# What the Immunity Protein Imm1 Asks of a Small Helical Binder

The target is Imm1, an immunity protein from Intrasporangiaceae; the binder is a minibinder of 66 residues.

Target sequence: MGETWSMLDDERTLDGTEAAALVSAHVDGGRLTTYFQSDRGRLLTVVSNGVRAMVVLMDGAGDAGEHAVSPGAAGSSDGYVLENGQVDTYEDSDTIPLADAVAAVRSIIDDGGPPSGASWSVDR

Starting binder sequence: MRRRRKMSEFEAIRELAEAVAKEKGRVPAEKYLPILLFIREYLGLIDDDVTPEDLLELYEEYLKSR

Computed backbone of the complex, before any changes:
């Protein structure tokens, strides 16, 4: 009996392949933020600018959580759009390429955590 | 006397997000989903008499319990 995940506002349970496909399809269609929640209260946020993503994993609403990082990346990128329309700029070191974000979503949902070898900052 | 009404989910989310943005300058990416979840859980207790400061305080208490 494993942890189950769904997209916010959707009761349908998703596996990692389905969730990864949803993130990709959303970005391709111009929906740059995707949220997932688990039956154990975990929250997964993906905010993209079309080429990179801020990916945040939290153990619950009150958890500062952890986020994916690109150590050594310099500079920043804009165009990250939150659900409320807010447009953010993030340091490239605090984000990862979109393909890697899609892979992280798959791994978190199917395997319970980020892929081995991925770099994450624990923000707790 | 001002007529009381219950806020819609959309109004409550907007109000809290604006309050968080004013206090912190911008809504952090990790905070928007907690805002949605708080509002969905507590919508029935929020009406137009709740000030933005009160709403933010309730939200902060909610976060401590999670």
């Amino acid at each position: 009996m494993g942890e189950t995940w769904s997209m916010l506002d959707d009761e349908r349970t998703l596996d990692g392949t389905e969730a990864a496909a949803l993130v990709s399809a959303h970005v391709d269609g111009g929906r740059l933020t995707t949220y997932f929640q688990s039956d154990r209260g975990r929250l997964l946020t993906v905010v993209s600018n079309g080429v990179r993503a801020m990916v945040v994993l939290m153990d619950g609403a009150g958890d500062a959580g952890e986020h994916a990082v690109s150590p050594g990346a310099a500079g920043s990128s804009d165009g990250y759009v939150l659900e409320n329309g807010q447009v953010d700029t993030y340091e490239d070191s605090d984000t990862i390429p979109l393909a890697d974000a899609v892979a992280a979503v798959r791994s978190i949902i199917d395997d319970g955590g980020p892929p081995s070898g991925a770099s994450w900052s624990v923000d707790r | 006397m001002r007529r009381r009404r219950k806020m819609s989910e959309f109004e409550a989310i907007r109000e809290l997000a604006e309050a968080v943005a004013k206090e912190k300058g911008r809504v952090p990416a990790e905070k928007y989903l907690p805002i949605l979840l708080f509002i969905r859980e507590y919508l029935g207790l929020i009406d137009d008499d709740v000030t933005p400061e009160d709403l933010l305080e309730l939200y902060e208490e909610y976060l401590k319990s999670r």

Every structure and outcome here is a model's prediction; nothing has been measured at the bench.

Where does the binder sit? Mostly on target strands, around Y35, L43, V56, M58, Q86 and D88, with loop residues L8, D9, A61, G62, E83 and N84 at the edges. It is a mixed surface: greasy patches bordered by acids. The binder's second helix covers much of it, the loop before that helix reaches Q86 and D88, and the end of the third helix rests by A61.

Each trial edits the working design, which begins as the starting binder. Edits are carried forward only when the set is computed to be favorable.

## 1. R26K+P34K+L37Y

What if loop residue R26 becomes lysine, while on helix 2 P34 becomes lysine and L37 tyrosine? The set is computed to be strongly unfavorable, and the working design stands. R26 had a salt bridge with the target's D88, P34 packed against M58 and A61, and L37 against L43. Now the model cannot place the binder with confidence. R26K keeps its positive charge, so P34K, which sets a charge beside nonpolar residues, may be the likelier problem.

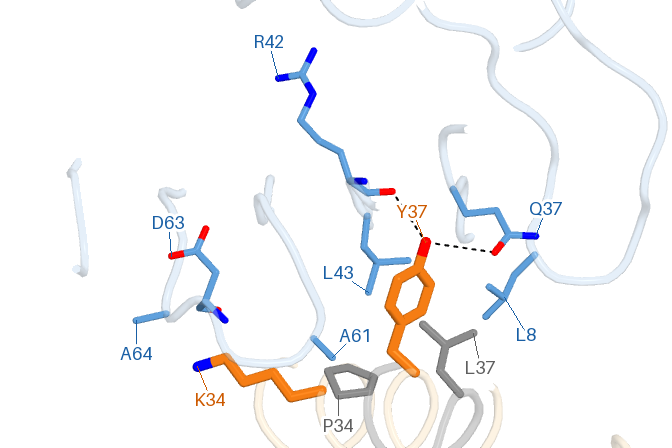
L37Y and P34K, old side chains gray and new ones orange, near the target's L43 and A61 in blue. Only one of the repeated predictions is pictured each time, with dashes for its possible hydrogen bonds; the text follows the consensus of the predictions, so the two can differ.

## 2. V27I+L33Y+P34K+R40K

Can V27 in the loop become isoleucine while helix 2 takes L33Y, P34K and R40K? This too is computed to be strongly unfavorable; nothing is kept. V27's backbone hydrogen-bonded to the target's Q86, L33 packed on L8, Y35 and L43, P34 on M58 and A61, and R40 formed a salt bridge with D9. No trustworthy placement remains. R40K preserves charge, so the lysine at 34 again looks suspect, though L33Y also adds bulk and polarity.

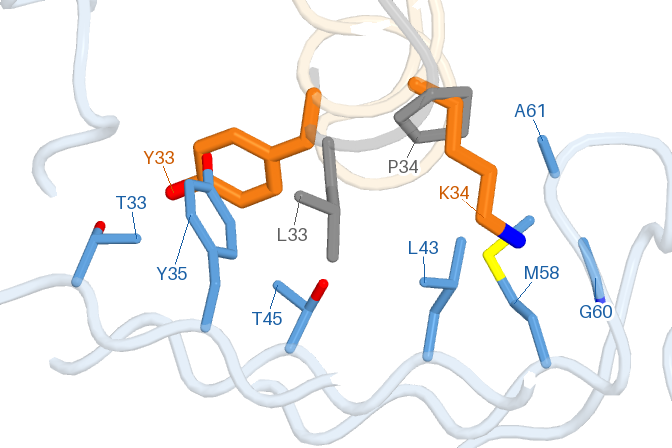
L33Y and P34K, laid onto the earlier design's pose, near the target's Y35, L43, M58 and A61.

## 3. R26P+L36R+L63E

Suppose proline replaces R26, arginine replaces L36 on helix 2, and glutamate replaces L63 on helix 3. Computed to be strongly unfavorable, the set is dropped. Before, R26 paired with the target's D88, L36 packed on Y35, and L63 covered A61 and G62. Afterward the model commits to no arrangement. R26P removes the positive charge facing D88, a plausible contributor, but the trial cannot separate the three edits.

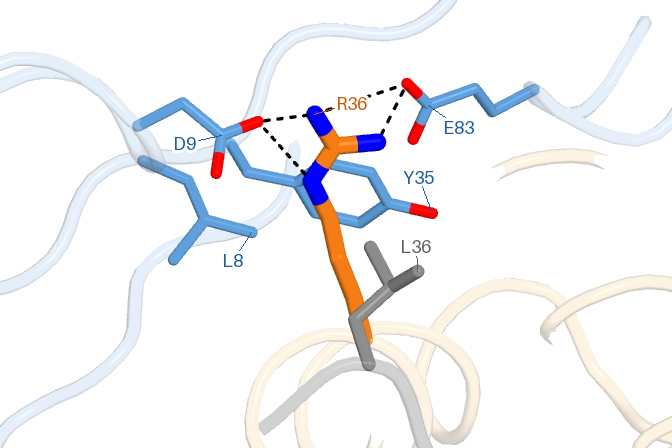
L36R, drawn with the target's L8, D9, Y35 and E83.

## 4. L33I+R40I+L63Q+R66Q

How does the interface take isoleucine at 33 and 40 on helix 2, with glutamine at 63 on helix 3 and at 66 in the tail? The result is computed to be strongly unfavorable, so the working design is unchanged. L33 had packed on the target's L8, Y35 and L43; R40 had bridged to D9; L63 and R66 had both rested on A61. The predicted complex loses its definition. Perhaps R40I matters, since it gives up the charge opposite D9.

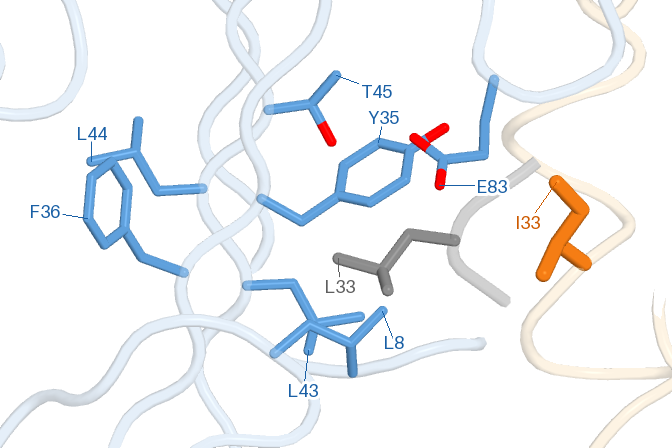
L33I, laid onto the earlier design's pose, near the target's L8, Y35 and L43.

## 5. R14Q+R26K+Y32W

What follows from R14Q on helix 1, R26K in the loop and Y32W on helix 2? Together they are computed to be favorable, and all three are carried forward. Position 14 has no steady target contact before or after. K26 packs on the target's Q86 where R26 had bridged to D88, and W32 packs on L82 where Y32 had met Y35, E83 and N84. Nearby, A29 gains V47 and a backbone hydrogen bond to D88, and E30 gains M54. Tryptophan's larger aromatic surface may help, but no edit is isolated.

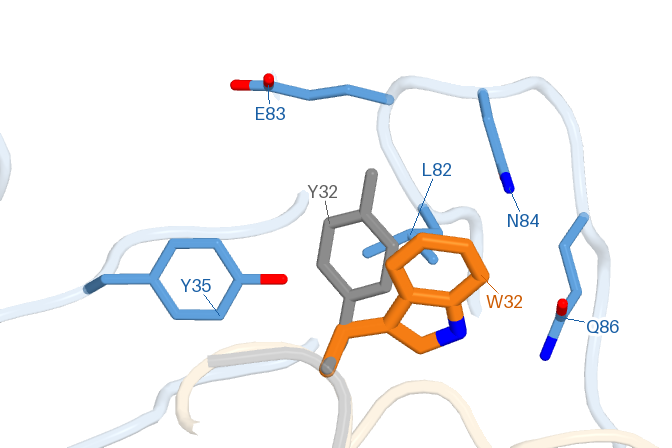
Y32W, shown with the target's Y35, L82, E83, N84 and Q86.

## 6. K31A+L33A+K64A

Now trim three side chains to alanine: K31 and L33 on helix 2, K64 on helix 3. What happens? The trio is computed to be strongly favorable and joins the working design. Yet contacts disappear: K31 had packed on the target's M58 and hydrogen-bonded to A64's backbone, and A33 keeps only Y35 of L33's three partners. K64 touched nothing steadily. A29 and E30 also lose their recent gains, while W32 adds Y35 and E83, and P34 adds L43. Smaller side chains may let these neighbors settle better.

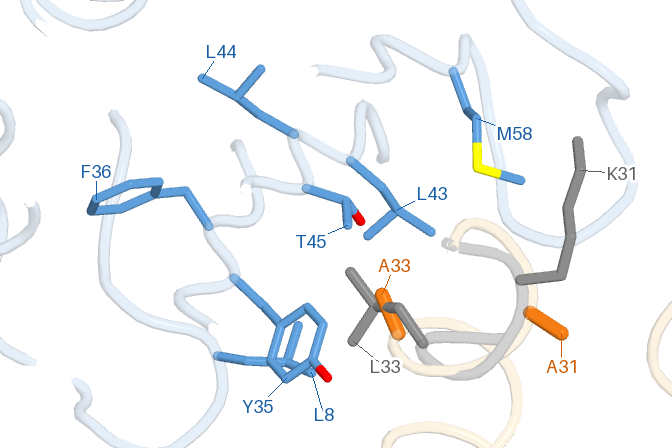
L33A and K31A, near the target's L8, Y35, L43 and M58.

## 7. K26V+V27A+L37A

Does the binder accept valine at 26 and alanine at 27 in the loop, plus alanine at 37 on helix 2? The combination is computed to be strongly unfavorable and is set aside. K26 now has a salt bridge with the target's D88 and packs on Q86, V27's backbone bonds to Q86, and L37 packs on L8 and L43. With the edits, no placement is reliable. Valine cannot supply K26's charge, which may be part of the cause.

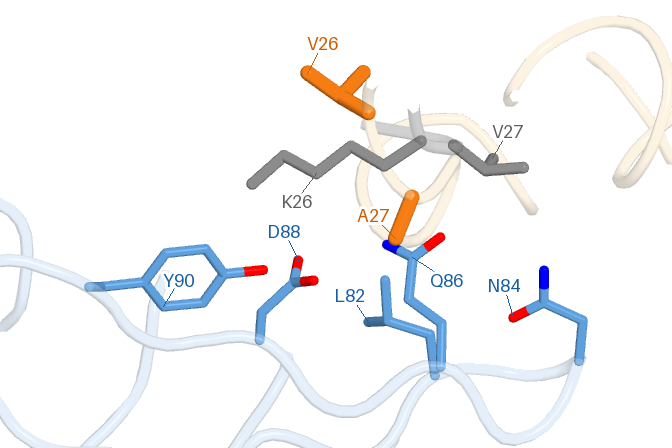
K26V and V27A, laid onto the earlier design's pose, near the target's Q86 and D88.

## 8. Q14E+E30M+L37F+R66P

What do Q14E on helix 1, E30M and L37F on helix 2, and R66P in the tail do together? They are computed to be roughly neutral, so they are not adopted. M30 keeps the target's V56 and adds M58 and A64. F37 keeps L8 and L43 and adds M7, Y35, F36 and Q37, while L36 reaches E83. Against that, P66 loses A61, R40 stops packing on D9, and E14 gives up a faint touch on E83 and N84. Gains and losses may offset; more contact is not automatically better.

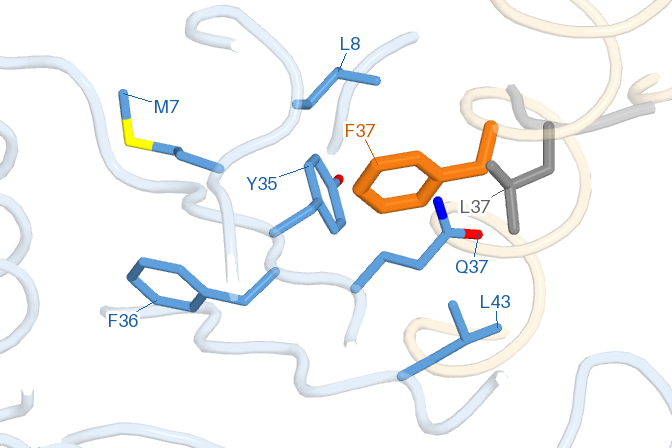
L37F, with the target's M7, L8, Y35, F36, Q37 and L43.

## 9. V27Y+A29L+A33R

Is there room for tyrosine at loop position 27, leucine at 29 and arginine at 33 on helix 2? The set is computed to be strongly unfavorable; the working design remains. V27's backbone had bonded to the target's Q86, A29 had only grazed T45, V47, M54, L82 and Y90, and A33 had packed on Y35. The model now finds no dependable pose. All three replacements are larger, so crowding is a reasonable inference.

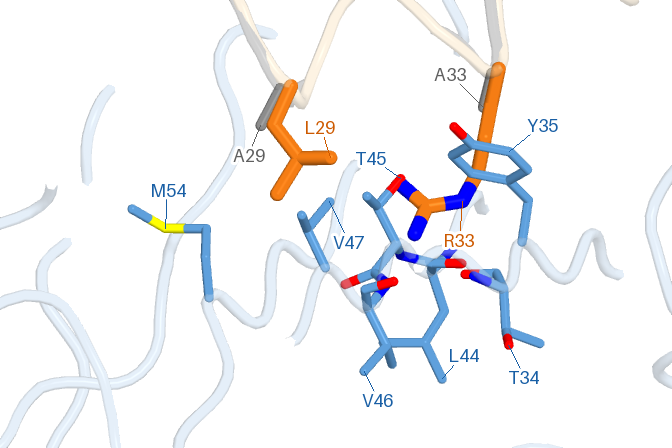
A33R and A29L, laid onto the earlier design's pose, near the target's Y35, V47 and M54.

## 10. E30V+P34K+R40M

On helix 2, what if E30 becomes valine, P34 lysine and R40 methionine? Computed to be strongly unfavorable, these edits go no further. E30 had packed on the target's V56, P34 on L43 and A61, and R40 on D9, with its side chain also hydrogen-bonded to L8's backbone. The binder's position becomes uncertain. P34K again puts charge near nonpolar residues, while R40M loses charge near an acid; either could contribute.

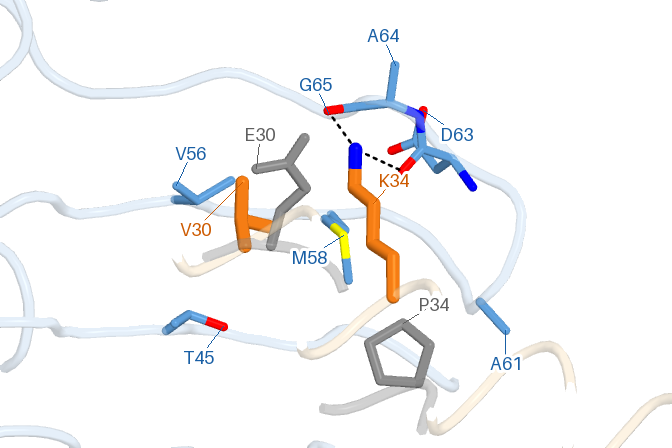
P34K and E30V, near the target's V56, M58 and A61.

## 11. S8T+L36Y+L45E

And if helix 2 takes L36Y and L45E while S8 near the start becomes threonine? The outcome is computed to be roughly neutral, and the working design stays as it was. Positions 8 and 45 have no steady target contact either way. Y36 keeps L36's packing on the target's L8 and Y35, then adds packing and a hydrogen bond to E83. Tyrosine's polar group suits that acid, but the contacts do not explain why the gain fails to show.

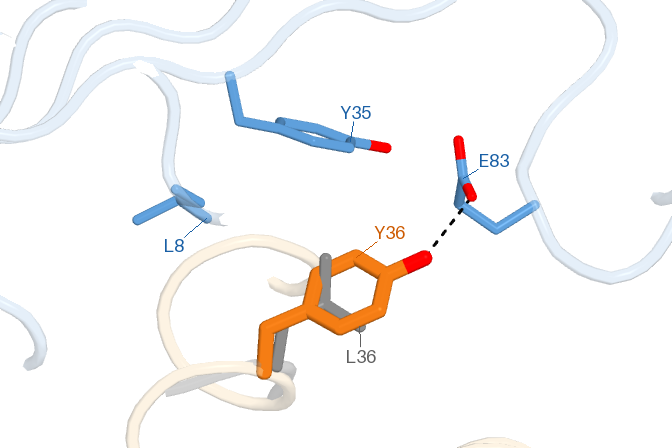
L36Y, beside the target's L8, Y35 and E83.

## 12. A17L+A29F+L37F+R40H

What about leucine at 17 on helix 1, with A29F, L37F and R40H on helix 2? This group is computed to be strongly unfavorable and is discarded. A17 and A29 had made only light contact with the target, L37 had packed on L8 and L43, and R40 had held L8's backbone and D9. No credible pose survives. L37F appeared in a neutral set earlier, so it is a weaker suspect; the bulk of A29F may matter more.

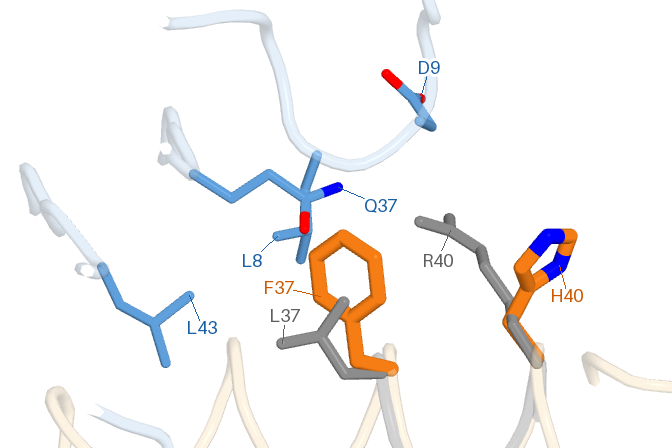
L37F and R40H, laid onto the earlier design's pose, near the target's L8, D9 and L43.

## 13. E9L+L36K+R40K

Can lysines serve at 36 and 40 on helix 2, with leucine at 9 on helix 1? The set is computed to be roughly neutral and is not carried forward. Position 9 stays clear of the target. K36 still packs on the target's L8 and Y35, and forms salt bridges with D9 and E83. K40, however, only grazes L8, losing R40's hydrogen bond and its packing on D9. The new charge pairing at 36 may compensate for what 40 gives up.

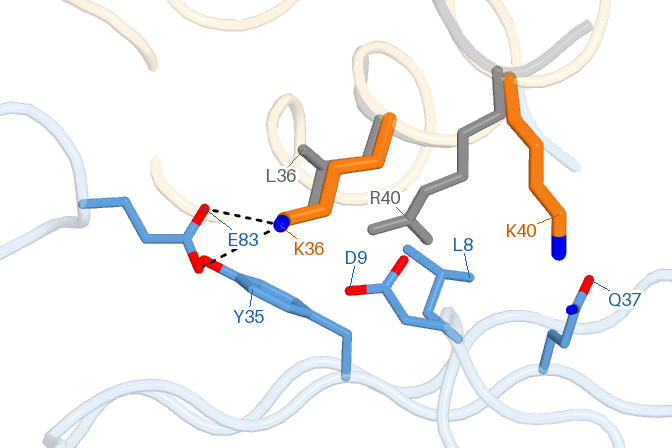
L36K and R40K, near the target's L8, D9, Y35 and E83.

## 14. A17L+P34I+L36Y+L63N

How do A17L on helix 1, P34I and L36Y on helix 2, and L63N on helix 3 fare together? They are computed to be strongly unfavorable, leaving the working design alone. A17 had brushed the target's N84, P34 had packed on L43 and A61, L36 on L8 and Y35, and L63 on A61 and G62. The model loses confidence in the arrangement. L36Y was neutral in other company; L63N, polar where leucine had packed, may weigh more.

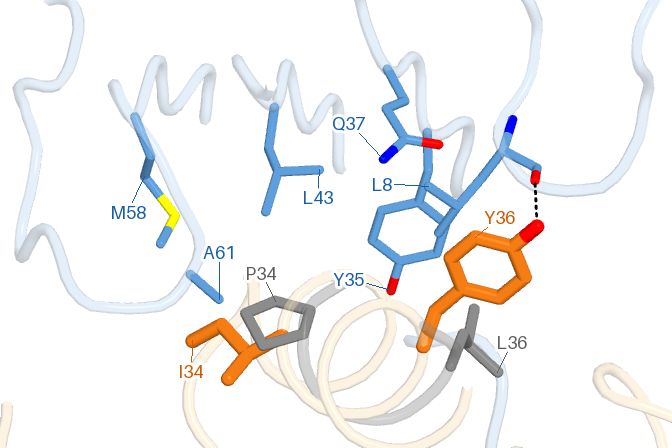
P34I and L36Y, near the target's L8, Y35, L43 and A61.

## 15. K26L+L36M+L63I+R66I

What if four positions all turn nonpolar: K26L in the loop, L36M on helix 2, L63I on helix 3 and R66I in the tail? The answer is computed to be strongly unfavorable, and none is kept. K26 had paired with the target's D88, L36 had packed on L8 and Y35, and L63 and R66 had both met A61. The complex is no longer predicted with confidence. Losing the charge opposite D88 is a likely contributor, though not an isolated one.

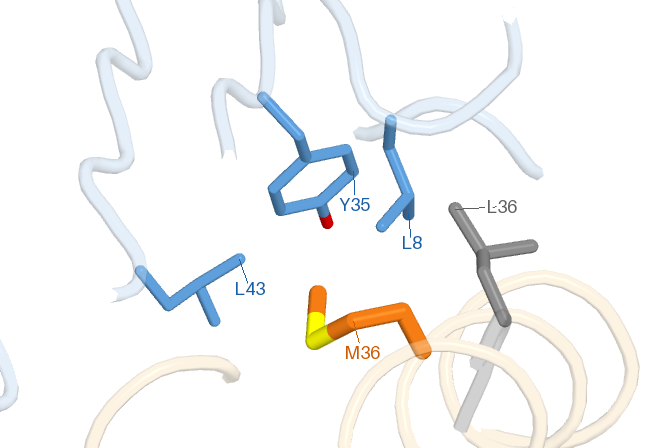
L36M, with the target's L8, Y35 and L43.

## 16. Q14K+L37F+R40P

Consider Q14K on helix 1 with L37F and R40P on helix 2: does the interface hold? The trio is computed to be strongly unfavorable and is rejected. Q14 had barely reached the target's E83 and N84, L37 had packed on L8 and L43, and R40 had bonded to L8's backbone and packed on D9. The pose dissolves into uncertainty. R40P removes a charge and puts a helix-disrupting proline within helix 2, a probable reason.

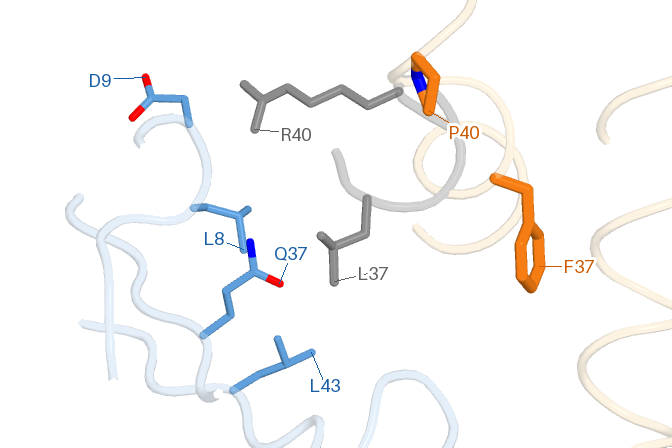
L37F and R40P, laid onto the earlier design's pose, near the target's L8, D9 and L43.

## 17. K24Y+V27P+W32Y+A33L

What becomes of K24Y on helix 1, V27P in the loop, and W32Y and A33L on helix 2? They are computed to be strongly unfavorable together, so the working design persists. K24 had no steady contact. V27's backbone had bonded to the target's Q86, W32 had packed on Y35, L82, E83 and N84, and A33 on Y35. No firm placement emerges. Proline constrains the backbone, so V27P may disturb the loop, but the blame cannot be assigned.

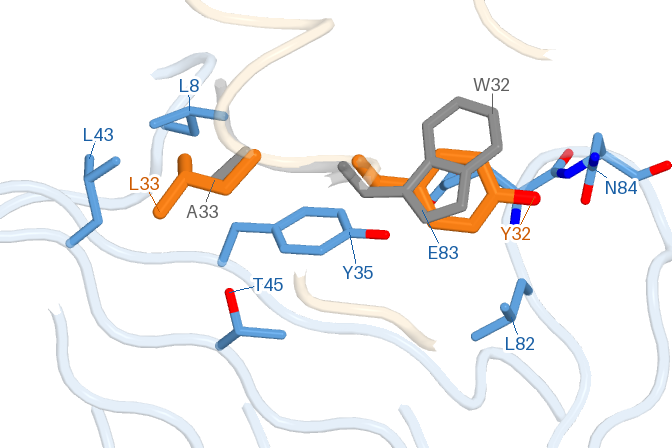
W32Y and A33L, laid onto the earlier design's pose, near the target's Y35, L82, E83 and N84.

## 18. W32Y+L45E+D54E

Does W32Y on helix 2 look different beside L45E and helix 3's D54E? The set is computed to be unfavorable, and the working design is retained. Positions 45 and 54 have no steady target contact before or after. Y32 holds the target's Y35 and E83 but gives up L82 and N84. Elsewhere, K26 loses its salt bridge with D88, and A33 and L36 lose Y35. Tyrosine's smaller aromatic surface may cover this patch less well.

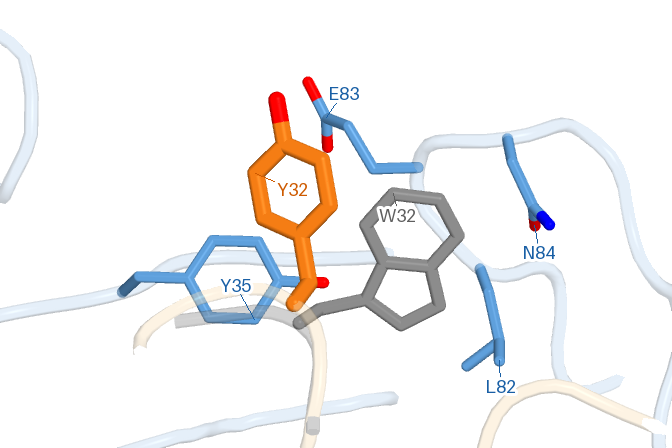
W32Y, near the target's Y35, L82, E83 and N84.

## 19. L36Y+I46F+L58A+Y59F

Finally, what does L36Y on helix 2 do alongside I46F in a loop and L58A and Y59F on helix 3? This set is computed to be favorable, and all four edits are carried forward. Y36 keeps the target's L8 and Y35 and gains packing and a hydrogen bond with E83. A33 adds L8, while W32 loses L82. The other three edited positions never touch the target steadily. Since L36Y was neutral in an earlier set, its new contact cannot claim the gain alone; the contacts leave the rest unexplained.

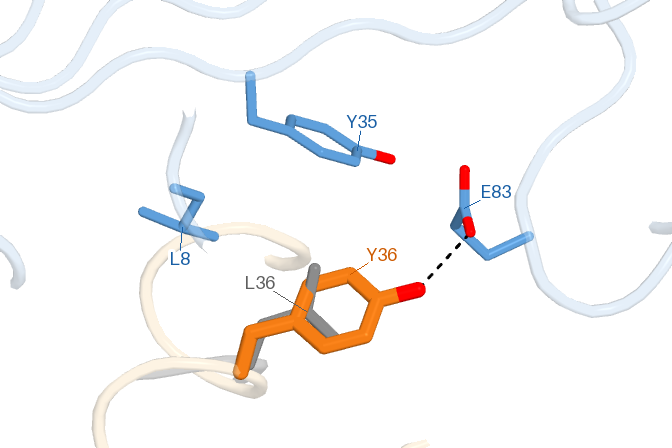
L36Y, with the target's L8, Y35 and E83.

## What this target wants

The last working design is the overall best, and it is computed to be strongly favorable against the starting binder.

Final binder sequence: MRRRRKMSEFEAIQELAEAVAKEKGKVPAEAWAPIYLFIREYLGLFDDDVTPEDLLEAFEEYLASR

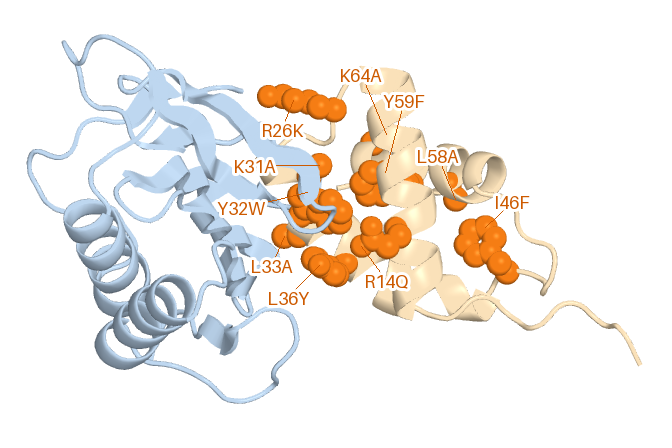
The whole final complex, target pale blue and binder pale orange, with side chains that differ from the start as orange spheres.

The predictions favor a helix whose side chains match the target's patches. At 34 and 37, keep nonpolar side chains facing L43, L8 and A61: every set with P34K fails, as does the one with P34I, while L37F is tolerated once. L63 also belongs here, since all four replacements tried fall in failing sets.

At 26, a positive charge suits the target's D88; proline, valine and leucine all appear in failing sets. At 40, arginine is the safest choice near L8 and D9, with lysine tolerated once, when K36 adds charge pairing. Position 36 is more flexible: tyrosine or lysine can engage E83 while still packing on L8 and Y35, though company matters.

Keep 29 and 33 small and 32 a tryptophan, and leave V27 alone, because its backbone meets Q86. Avoid bulk at 29 and 33, charge at 34, and proline at 26, 27 or 40. R66 looks less critical, since losing its contact once proves neutral. Most edits were tested in groups, so these are leanings from predictions, not isolated effects.